# Tuning a minibinder against a nematode ubiquitinyl hydrolase

Target, ubiquitinyl hydrolase 1 from Trichostrongylidae (possibly a single domain): MIPKECVYENPTDLLETYSDIRLIRRDGNCFYRAVLVAQIELMLNDREECARFEQISRGWQDRLIKLGYPDFTTTDFCEVFYKWMTPIWTHQADRKKIFEDLNDDGEANYLIIFLRLITAGFLKEHSEEYAPFIEDSSLADYCTTEIESMWKDADHLAVTGLVNAIGQSIRVQYMDQNAAPNGGLYYDFPPDRTEAPRITLLYRPGHYDLVYRR

Starting binder, a 66-residue minibinder: NVEELVRRAREIRGLIPPDDRKKIEDNVRNGERVDVPFEAFALYLQYIALLYKIEDEIERQLKRRQ

The two are predicted to dock like this:
């Protein structure tokens, strides 16, 4: 089941850095699911982060409609997301129930749709910057097929889009068999920050899992 | 040789706490989301790497006999 190119003979360096790993379902949503879980964990422990994320999330409904997304459908996905998050944002969440509900694919998948929509939304708002990176289609077609479609793996552009859409910093830790874009063992989104990102994902070809620093 | 690789693979597998190994195998088999210590996951990857080396060595020996 684990592909040969995804195994790591001596992960000692990573052992010194990370204490725990949350293995995410391998279903094409893993990046979005990992970020969702990590963002929720941050909000449960940080009221300032709650307020920040609520503000940016609630701002996306009007931004998506302005971009031309259908009003009725967009409003429905946004309202589902906001309703689900409200116990967290009002500091009344039961931690056990929240993580039990995140394990329910029916609920989690609706939250993932919202994350995919705002990822596409951010890229479309900045189309002059991102369209040149797309080789064989328009930005709109790319967003439809690669971002907004469930079960589609996130590529570098999708990671960039989501990070910026939610205003969060994320580290992607690579295994030795995979080169980071900058030739190192990890790549930060956005790059060139002085502080380490608060969310770290372990990348293997076709998959993301959530890792925790010691 | 194959015998030494098998011995080493069994040794590594034995270092993985049984509950953690089961969780990792459930994730691999059916996608169940699980949390484990990173060390348990790292040992599991080493174990799988050894299984691939065993497979490669058996395959190499079979080619030599052909």
């Amino acid at each position: 089941m684990i592909p040969k190119e995804c195994v790591y003979e001596n992960p000692t360096d990573l052992l010194e850095t990370y204490s725990d790993i949350r293995l995410i379902r391998r279903d094409g949503n893993c990046f979005y699911r990992a970020v969702l879980v990590a963002q929720i964990e941050l909000m449960l422990n940080d009221r300032e982060e709650c307020a920040r994320f609520e503000q940016i999330s609630r701002g996306w409904q009007d931004r998506l409609i302005k971009l031309g997304y259908p009003d009725f459908t967009t409003t429905d996905f946004c309202e589902v997301f906001y309703k689900w998050m409200t116990p967290i944002w009002t500091h009344q969440a039961d931690r056990k129930k929240i993580f039990e509900d995140l394990n329910d694919d029916g609920e989690a998948n609706y939250l993932i749709i919202f994350l995919r929509l705002i990822t596409a939304g951010f890229l479309k708002e900045h189309s002059e910057e991102y369209a040149p990176f797309i080789e064989d289609s328009s930005l709109a077609d790319y967003c439809t097929t690669e971002i907004e479609s469930m079960w589609k793996d996130a590529d570098h552009l999708a990671v960039t889009g989501l990070v910026n859409a939610i205003g969060q910093s994320i580290r992607v830790q690579y295994m030795d068999q995979n080169a980071a874009p900058n030739g190192g063992l990890y790549y930060d989104f956005p790059p060139d920050r002085t502080e380490a990102p608060r969310i770290t994902l372990l990348y293997r070809p076709g998959h993301y899992d959530l890792v925790y620093r010691r | 040789n194959v015998e030494e690789l098998v011995r080493r693979a069994r040794e590594i597998r034995g270092l993985i706490p049984p509950d953690d190994r089961k969780k990792i195998e459930d994730n691999v088999r059916n996608g169940e989301r699980v949390d484990v210590p990173f060390e348990a996951f790292a040992l599991y990857l080493q174990y799988i790497a050894l299984l691939y080396k065993i497979e490669d060595e058996i395959e190499r020996q079979l080619k030599r006999r052909q």

The site centres on a target strand running from S19 to L23, followed by a loop bearing I24 and R25. Around it lie the target's N-terminal residues, helical positions including L14, L15, R33 and V37, and further strand residues such as L202, V211 and Y212.

All structures and binding changes here come from computation, not experiment. Each candidate applies one or more swaps to the parent sequence, meaning the best binder so far, and is compared with it.

## F38M/F41Q

If we introduce F38M/F41Q, should we expect the binder to improve?

Prediction: No, expect a decline.

Both swaps remove aromatic rings from the binder's third helix, leaving a flexible methionine and a polar glutamine. Neither the starting binder nor this candidate docks convincingly, so contacts cannot explain the drop. Both phenylalanines stay.

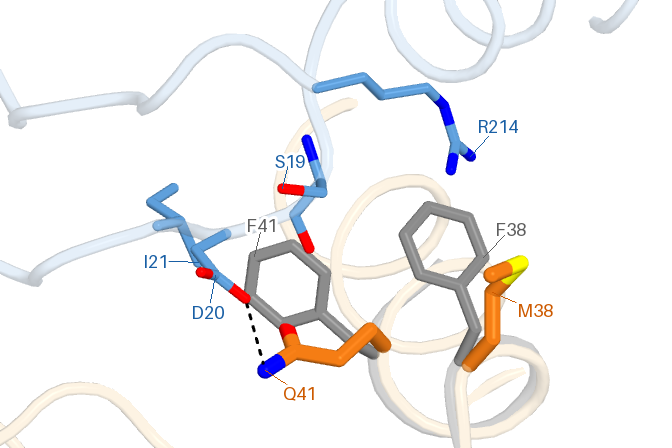
F38M/F41Q near target S19, D20, I21 and R214, with the old binder laid onto the new pose; old side chains are gray, new ones orange and target residues blue. These views use one predicted model apiece and draw its polar contacts as dashes; a bond that most other predictions lack is treated as absent in the text.

## N27Q/R33K

Briefly: what does N27Q/R33K do to binding?

Prediction: It impairs it.

These are conservative swaps: a longer amide in the binder's second helix and a different positive side chain in the following loop. The binder's placement remains uncertain, and neither swap can be singled out. The parent sequence stands.

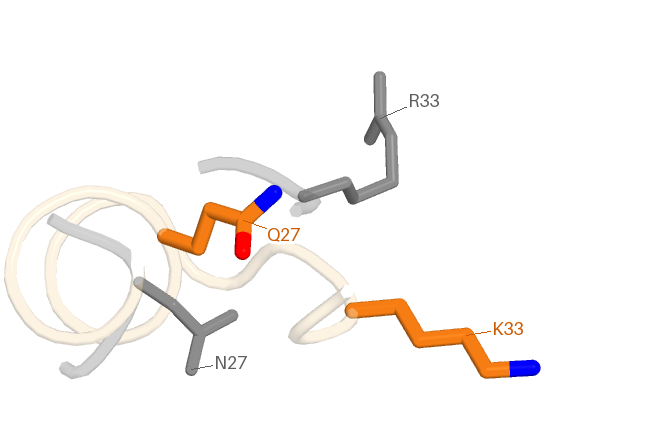
N27Q/R33K, with the old binder laid onto the new pose and no target residue close enough to draw.

## R33K/P37S

Is binding lost with R33K/P37S?

Prediction: No, it stays about the same.

The binder's loop keeps its positive charge, while its strand trades a rigid proline for a small polar serine. There is still no dependable docking to interpret, and neither swap is kept.

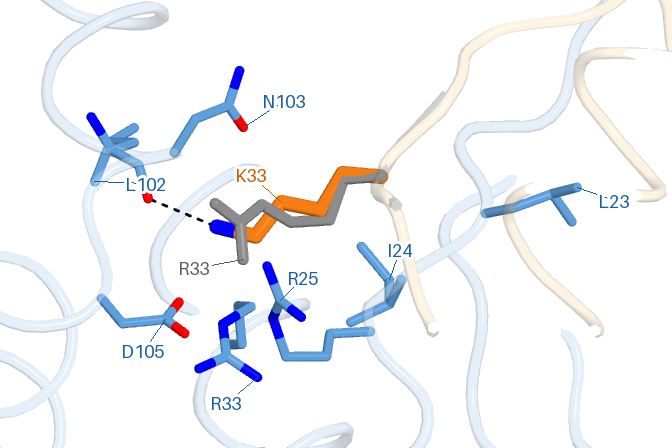
R33K near target L23, I24, R25, R33, L102, N103 and D105.

## R13K/N27H

Should we expect R13K/N27H to improve the binder?

Prediction: Yes, improvement expected.

The binder now settles into a credible position. H27, in its second helix, rests against target L23 and I24, while K13, in its first helix, makes no lasting contact. The histidine ring plausibly covers those hydrophobic side chains better than asparagine, although the swaps are not tested separately. Both enter the parent sequence.

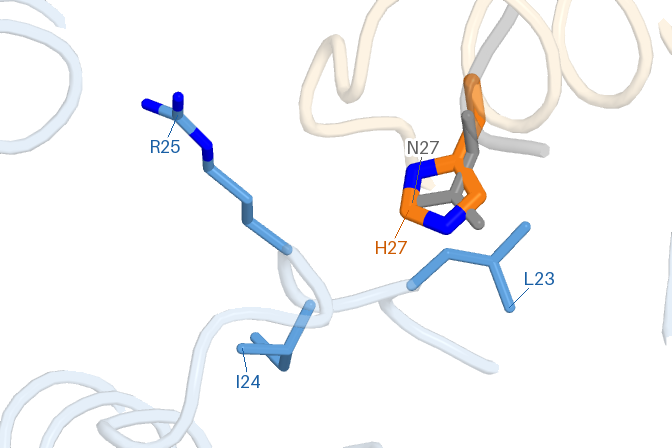
N27H beside target L23, I24 and R25.

## H27F/Q46E

In short, how does H27F/Q46E affect binding?

Prediction: It weakens it.

In the parent, binder H27 meets target L23 and I24, and Q46, in the third helix, hydrogen-bonds to the backbone of target E9 and lies against P11. The candidate no longer docks reliably. Phenylalanine may fit poorly, or glutamate may suffer because it cannot donate a hydrogen bond and brings negative charge near E9. Both swaps are dropped.

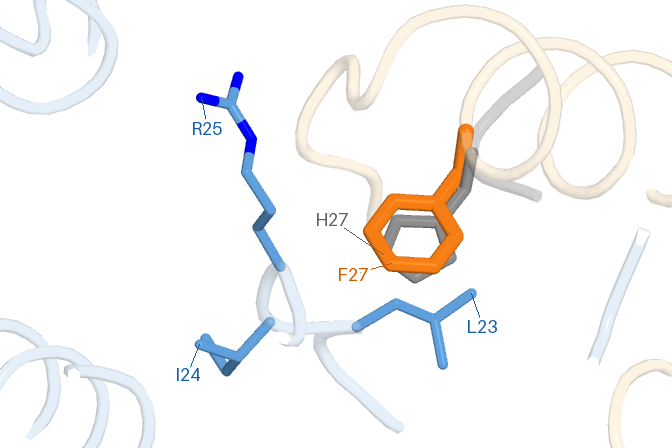
H27F beside target L23, I24 and R25.

## F38Y

Does F38Y cost us binding?

Prediction: Yes, binding declines.

Binder F38, at the start of the third helix, nestles among target L14, L15, Y18, D20, I21, L202 and V211, and its backbone hydrogen-bonds to that of S19. With tyrosine, the placement becomes uncertain. The likely reason is that this largely hydrophobic pocket lacks the room or a partner for an added hydroxyl. F38 stays.

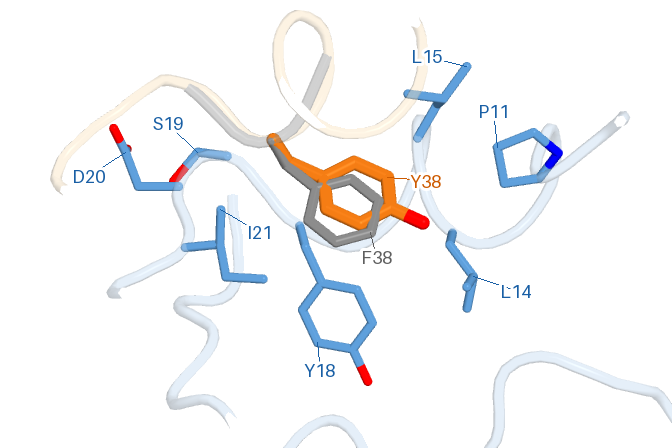
F38Y among target P11, L14, L15, Y18, S19, D20 and I21, with the variant laid onto the earlier design's pose.

## V34L

If we introduce V34L, should the binder improve?

Prediction: No, expect weaker binding.

V34 lies in the binder's strand, where it pairs backbone to backbone with target L23 and touches its side chain. With leucine, no convincing complex emerges. Valine branches close to the backbone and favors strands, so leucine may be equally greasy yet the wrong shape. The swap is discarded.

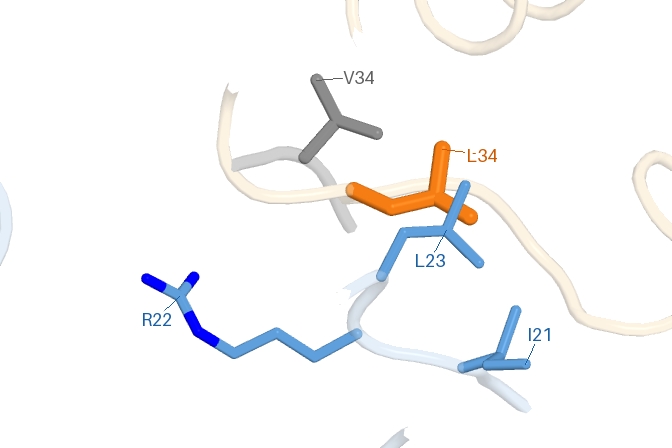
V34L near target I21, R22 and L23, with the variant laid onto the earlier design's pose.

## V34E

Briefly: what does V34E mean for binding?

Prediction: It impairs it.

Again the docking becomes unreliable. Glutamate would put a charge where binder V34 meets hydrophobic target L23, and it also lacks valine's branching. Together, the two replacements suggest that this position needs a compact, nonpolar residue suited to a strand. V34 remains.

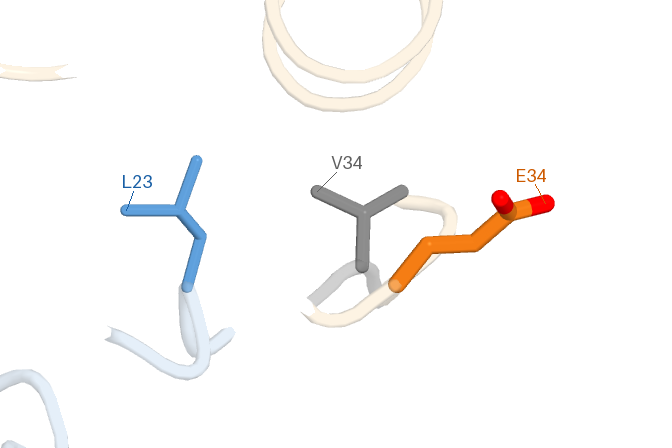
V34E beside target L23, with the variant laid onto the earlier design's pose.

## P37A/D56N

Is binding lost with P37A/D56N?

Prediction: No, it is roughly preserved.

Proline and alanine at binder strand position 37 both merely graze target S19, D20 and I21. In the third helix, N56 gives up the salt bridge that D56 makes with target K4. Binder R33 also moves from target R33, N103 and D105 toward R22. The K4 bridge appears dispensable, but with no net gain the parent sequence is retained.

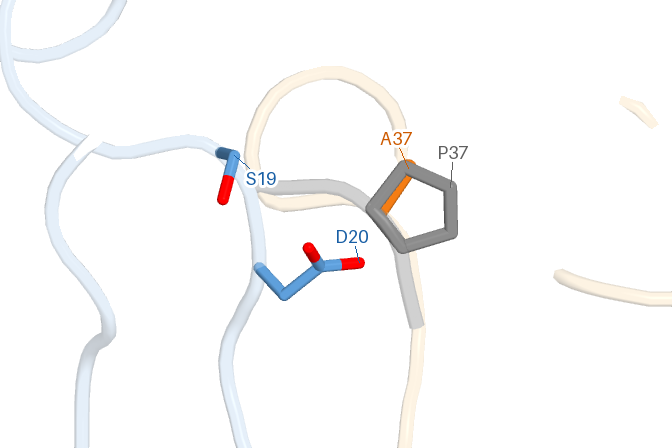
P37A near target S19 and D20.

## E32N/D35Y

Should we expect a better binder from E32N/D35Y?

Prediction: Yes, a large improvement is expected.

Binder D35, in the strand, forms a salt bridge with target R22. Y35 gives that up, but lies across target D20, R22 and Y212 and hydrogen-bonds to D20. In the loop, E32 has no stable partner, and N32 only brushes target L23. Binder R33 shifts from target R33 and N103 to R22 and I24.

Tyrosine's broad ring and polar tip probably suit this mixed surface better than a small acid, though the gain belongs to the pair. Both swaps are carried forward.

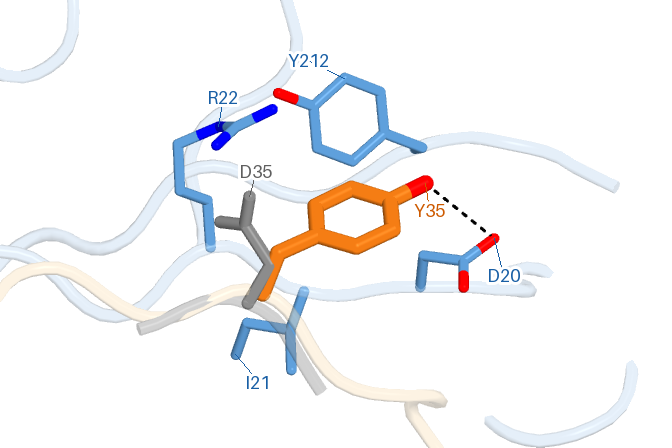
D35Y with target D20, I21, R22 and Y212.

## I48V

In short, what does I48V do to binding?

Prediction: It has little effect.

Binder I48, in the third helix, leans on target V7. The shorter valine makes only glancing contact with M1, I2 and V7, which suggests that close contact here adds little. The parent keeps I48.

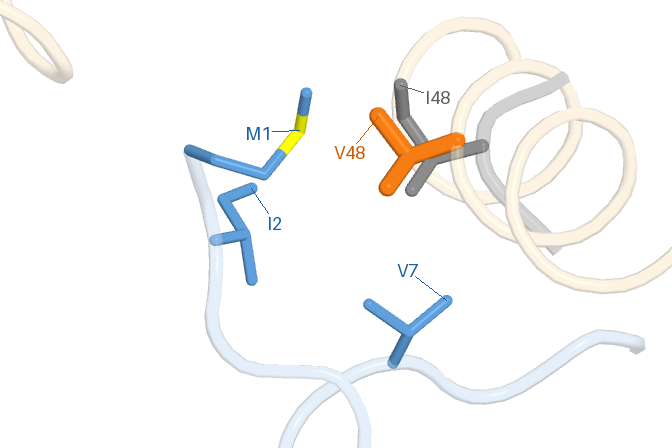
I48V near target M1, I2 and V7.

## E39K/D56W

Does binding fall with E39K/D56W?

Prediction: No, it holds about level.

Both positions are in the binder's third helix. Residue 39 touches target L15 with either charge, perhaps through its hydrocarbon stem. W56 loses the bridge to target K4 and finds no regular partner, again suggesting that the bridge is optional. Binder F41 gains contact with target R204, while Y52 loses its hydrogen bond to the I2 backbone. Neither swap is adopted.

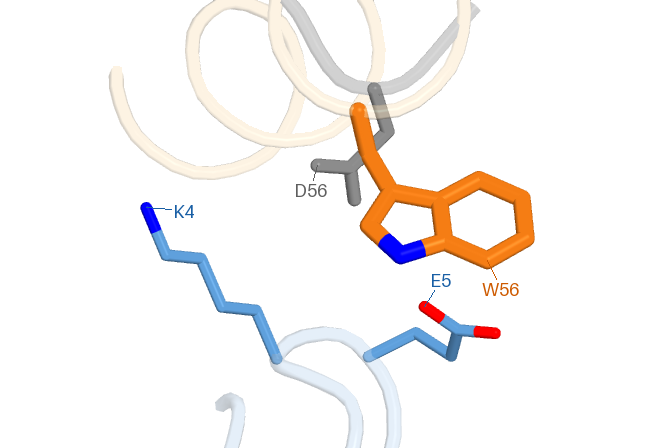
D56W near target K4 and E5.

## R33M

If we introduce R33M, should we expect the binder to improve?

Prediction: Yes, expect much stronger binding.

In the parent, the binder's loop residue R33 touches target R22, I24 and V37 and hydrogen-bonds to the backbone of F99, but its positive charge sits close to that of R22. M33 fits against target I24, R33, V37, L102 and N103, and its backbone hydrogen-bonds to N103. Binder N30 also gains a backbone hydrogen bond to target R25.

Methionine probably relieves charge repulsion while offering a long, pliable side chain to a partly hydrophobic patch. The earlier lysine swaps keep the charge and so would not offer that relief. R33M joins the parent sequence.

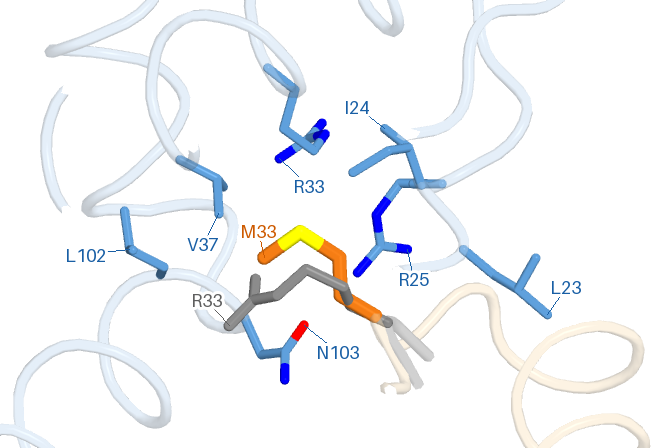
R33M among target L23, I24, R25, R33, V37, L102 and N103.

## F38E

Briefly: how does F38E affect binding?

Prediction: It impairs it.

Binder E38 abandons the pocket that F38 fills and loses the backbone bond to target S19, instead touching S19 and forming a salt bridge with R214. The binder shifts: V36 gains contact with target I21 and L23, and F41 trades L23 for L15, while V28 leaves M1 and E39 leaves L15. The new bridge apparently cannot replace a buried ring. As with tyrosine, added polarity fares badly here, and F38 stays.

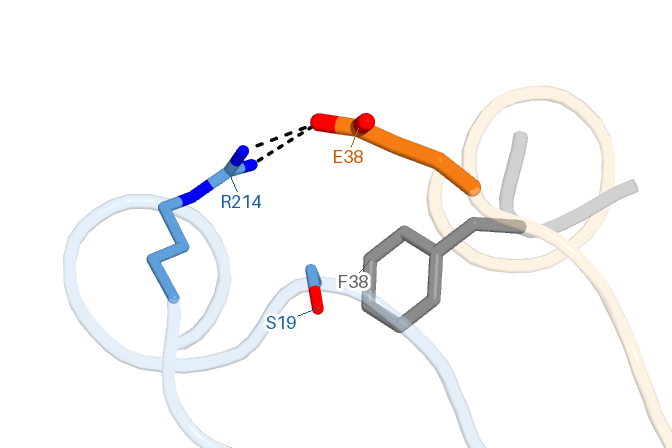
F38E near target S19 and R214, with the old binder laid onto the new pose.

## A49N

Is binding lost with A49N?

Prediction: No, it is essentially unchanged.

Binder A49, in the third helix, skims target V7 and E9, and asparagine just as lightly skims E5, C6 and V7. Binder F41 gains contact with target L202, while V28, Y44 and Y52 lose theirs with M1, I2 and V7, respectively. This edge of the interface seems tolerant of rearrangement. The swap is not kept.

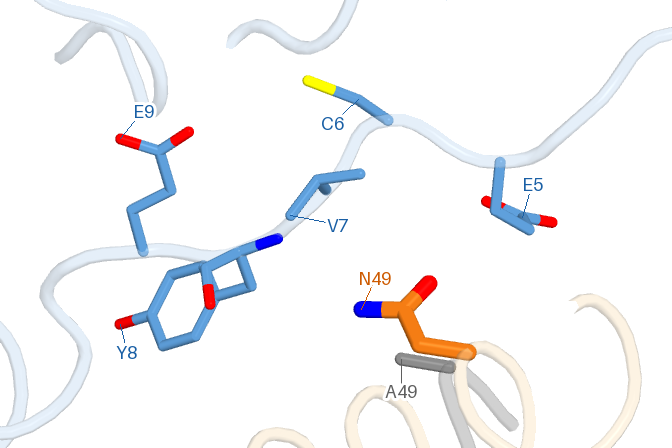
A49N near target E5, C6, V7, Y8 and E9.

## R10E

Should we expect R10E to improve the binder?

Prediction: No, expect no meaningful change.

The swap reverses a charge in the binder's first helix, but neither side chain engages the target consistently, which probably explains the indifference. The parent sequence stands.

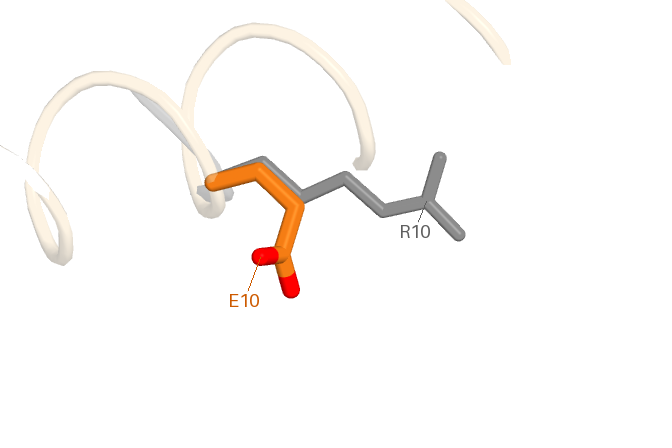
R10E, with no target residue close enough to draw.

## The resulting binder

The best design carries R13K/N27H/E32N/D35Y/R33M. It has a confidently modelled interface and is predicted to bind far better than the starting binder.

Final sequence: NVEELVRRAREIKGLIPPDDRKKIEDHVRNGNMVYVPFEAFALYLQYIALLYKIEDEIERQLKRRQ

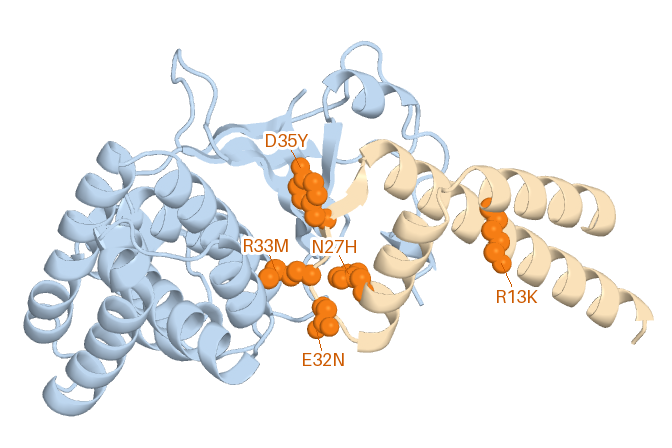
The whole final complex, with the target pale blue, the binder pale orange and side chains that differ from the start as orange spheres.

## What this target wants

The predictions favor a binder that pairs with the target's strand, through backbone hydrogen bonds from binder V34, V36 and F38 to target L23, I21 and S19. Along this stretch they favor compact valine at 34 and phenylalanine at 38, filling the pocket around target L14, L15, I21, L202 and V211. Just before it, position 33 does best with uncharged, flexible methionine against target I24, V37 and L102.

They also favor tyrosine at binder 35, over target D20, R22 and Y212, and histidine at 27, against L23 and I24, though each arrives with a companion swap. Binder F41 and Y52 add aromatic contacts with the target's strand and N-terminus, respectively, but neither is tested alone.

The computed results argue against polar groups at binder 38, longer or charged side chains at 34, and positive charge at 33. Positions 10, 37, 39, 48, 49 and 56 tolerate the swaps tried. On this surface, well-fitted hydrophobic and aromatic side chains are expected to contribute more than salt bridges.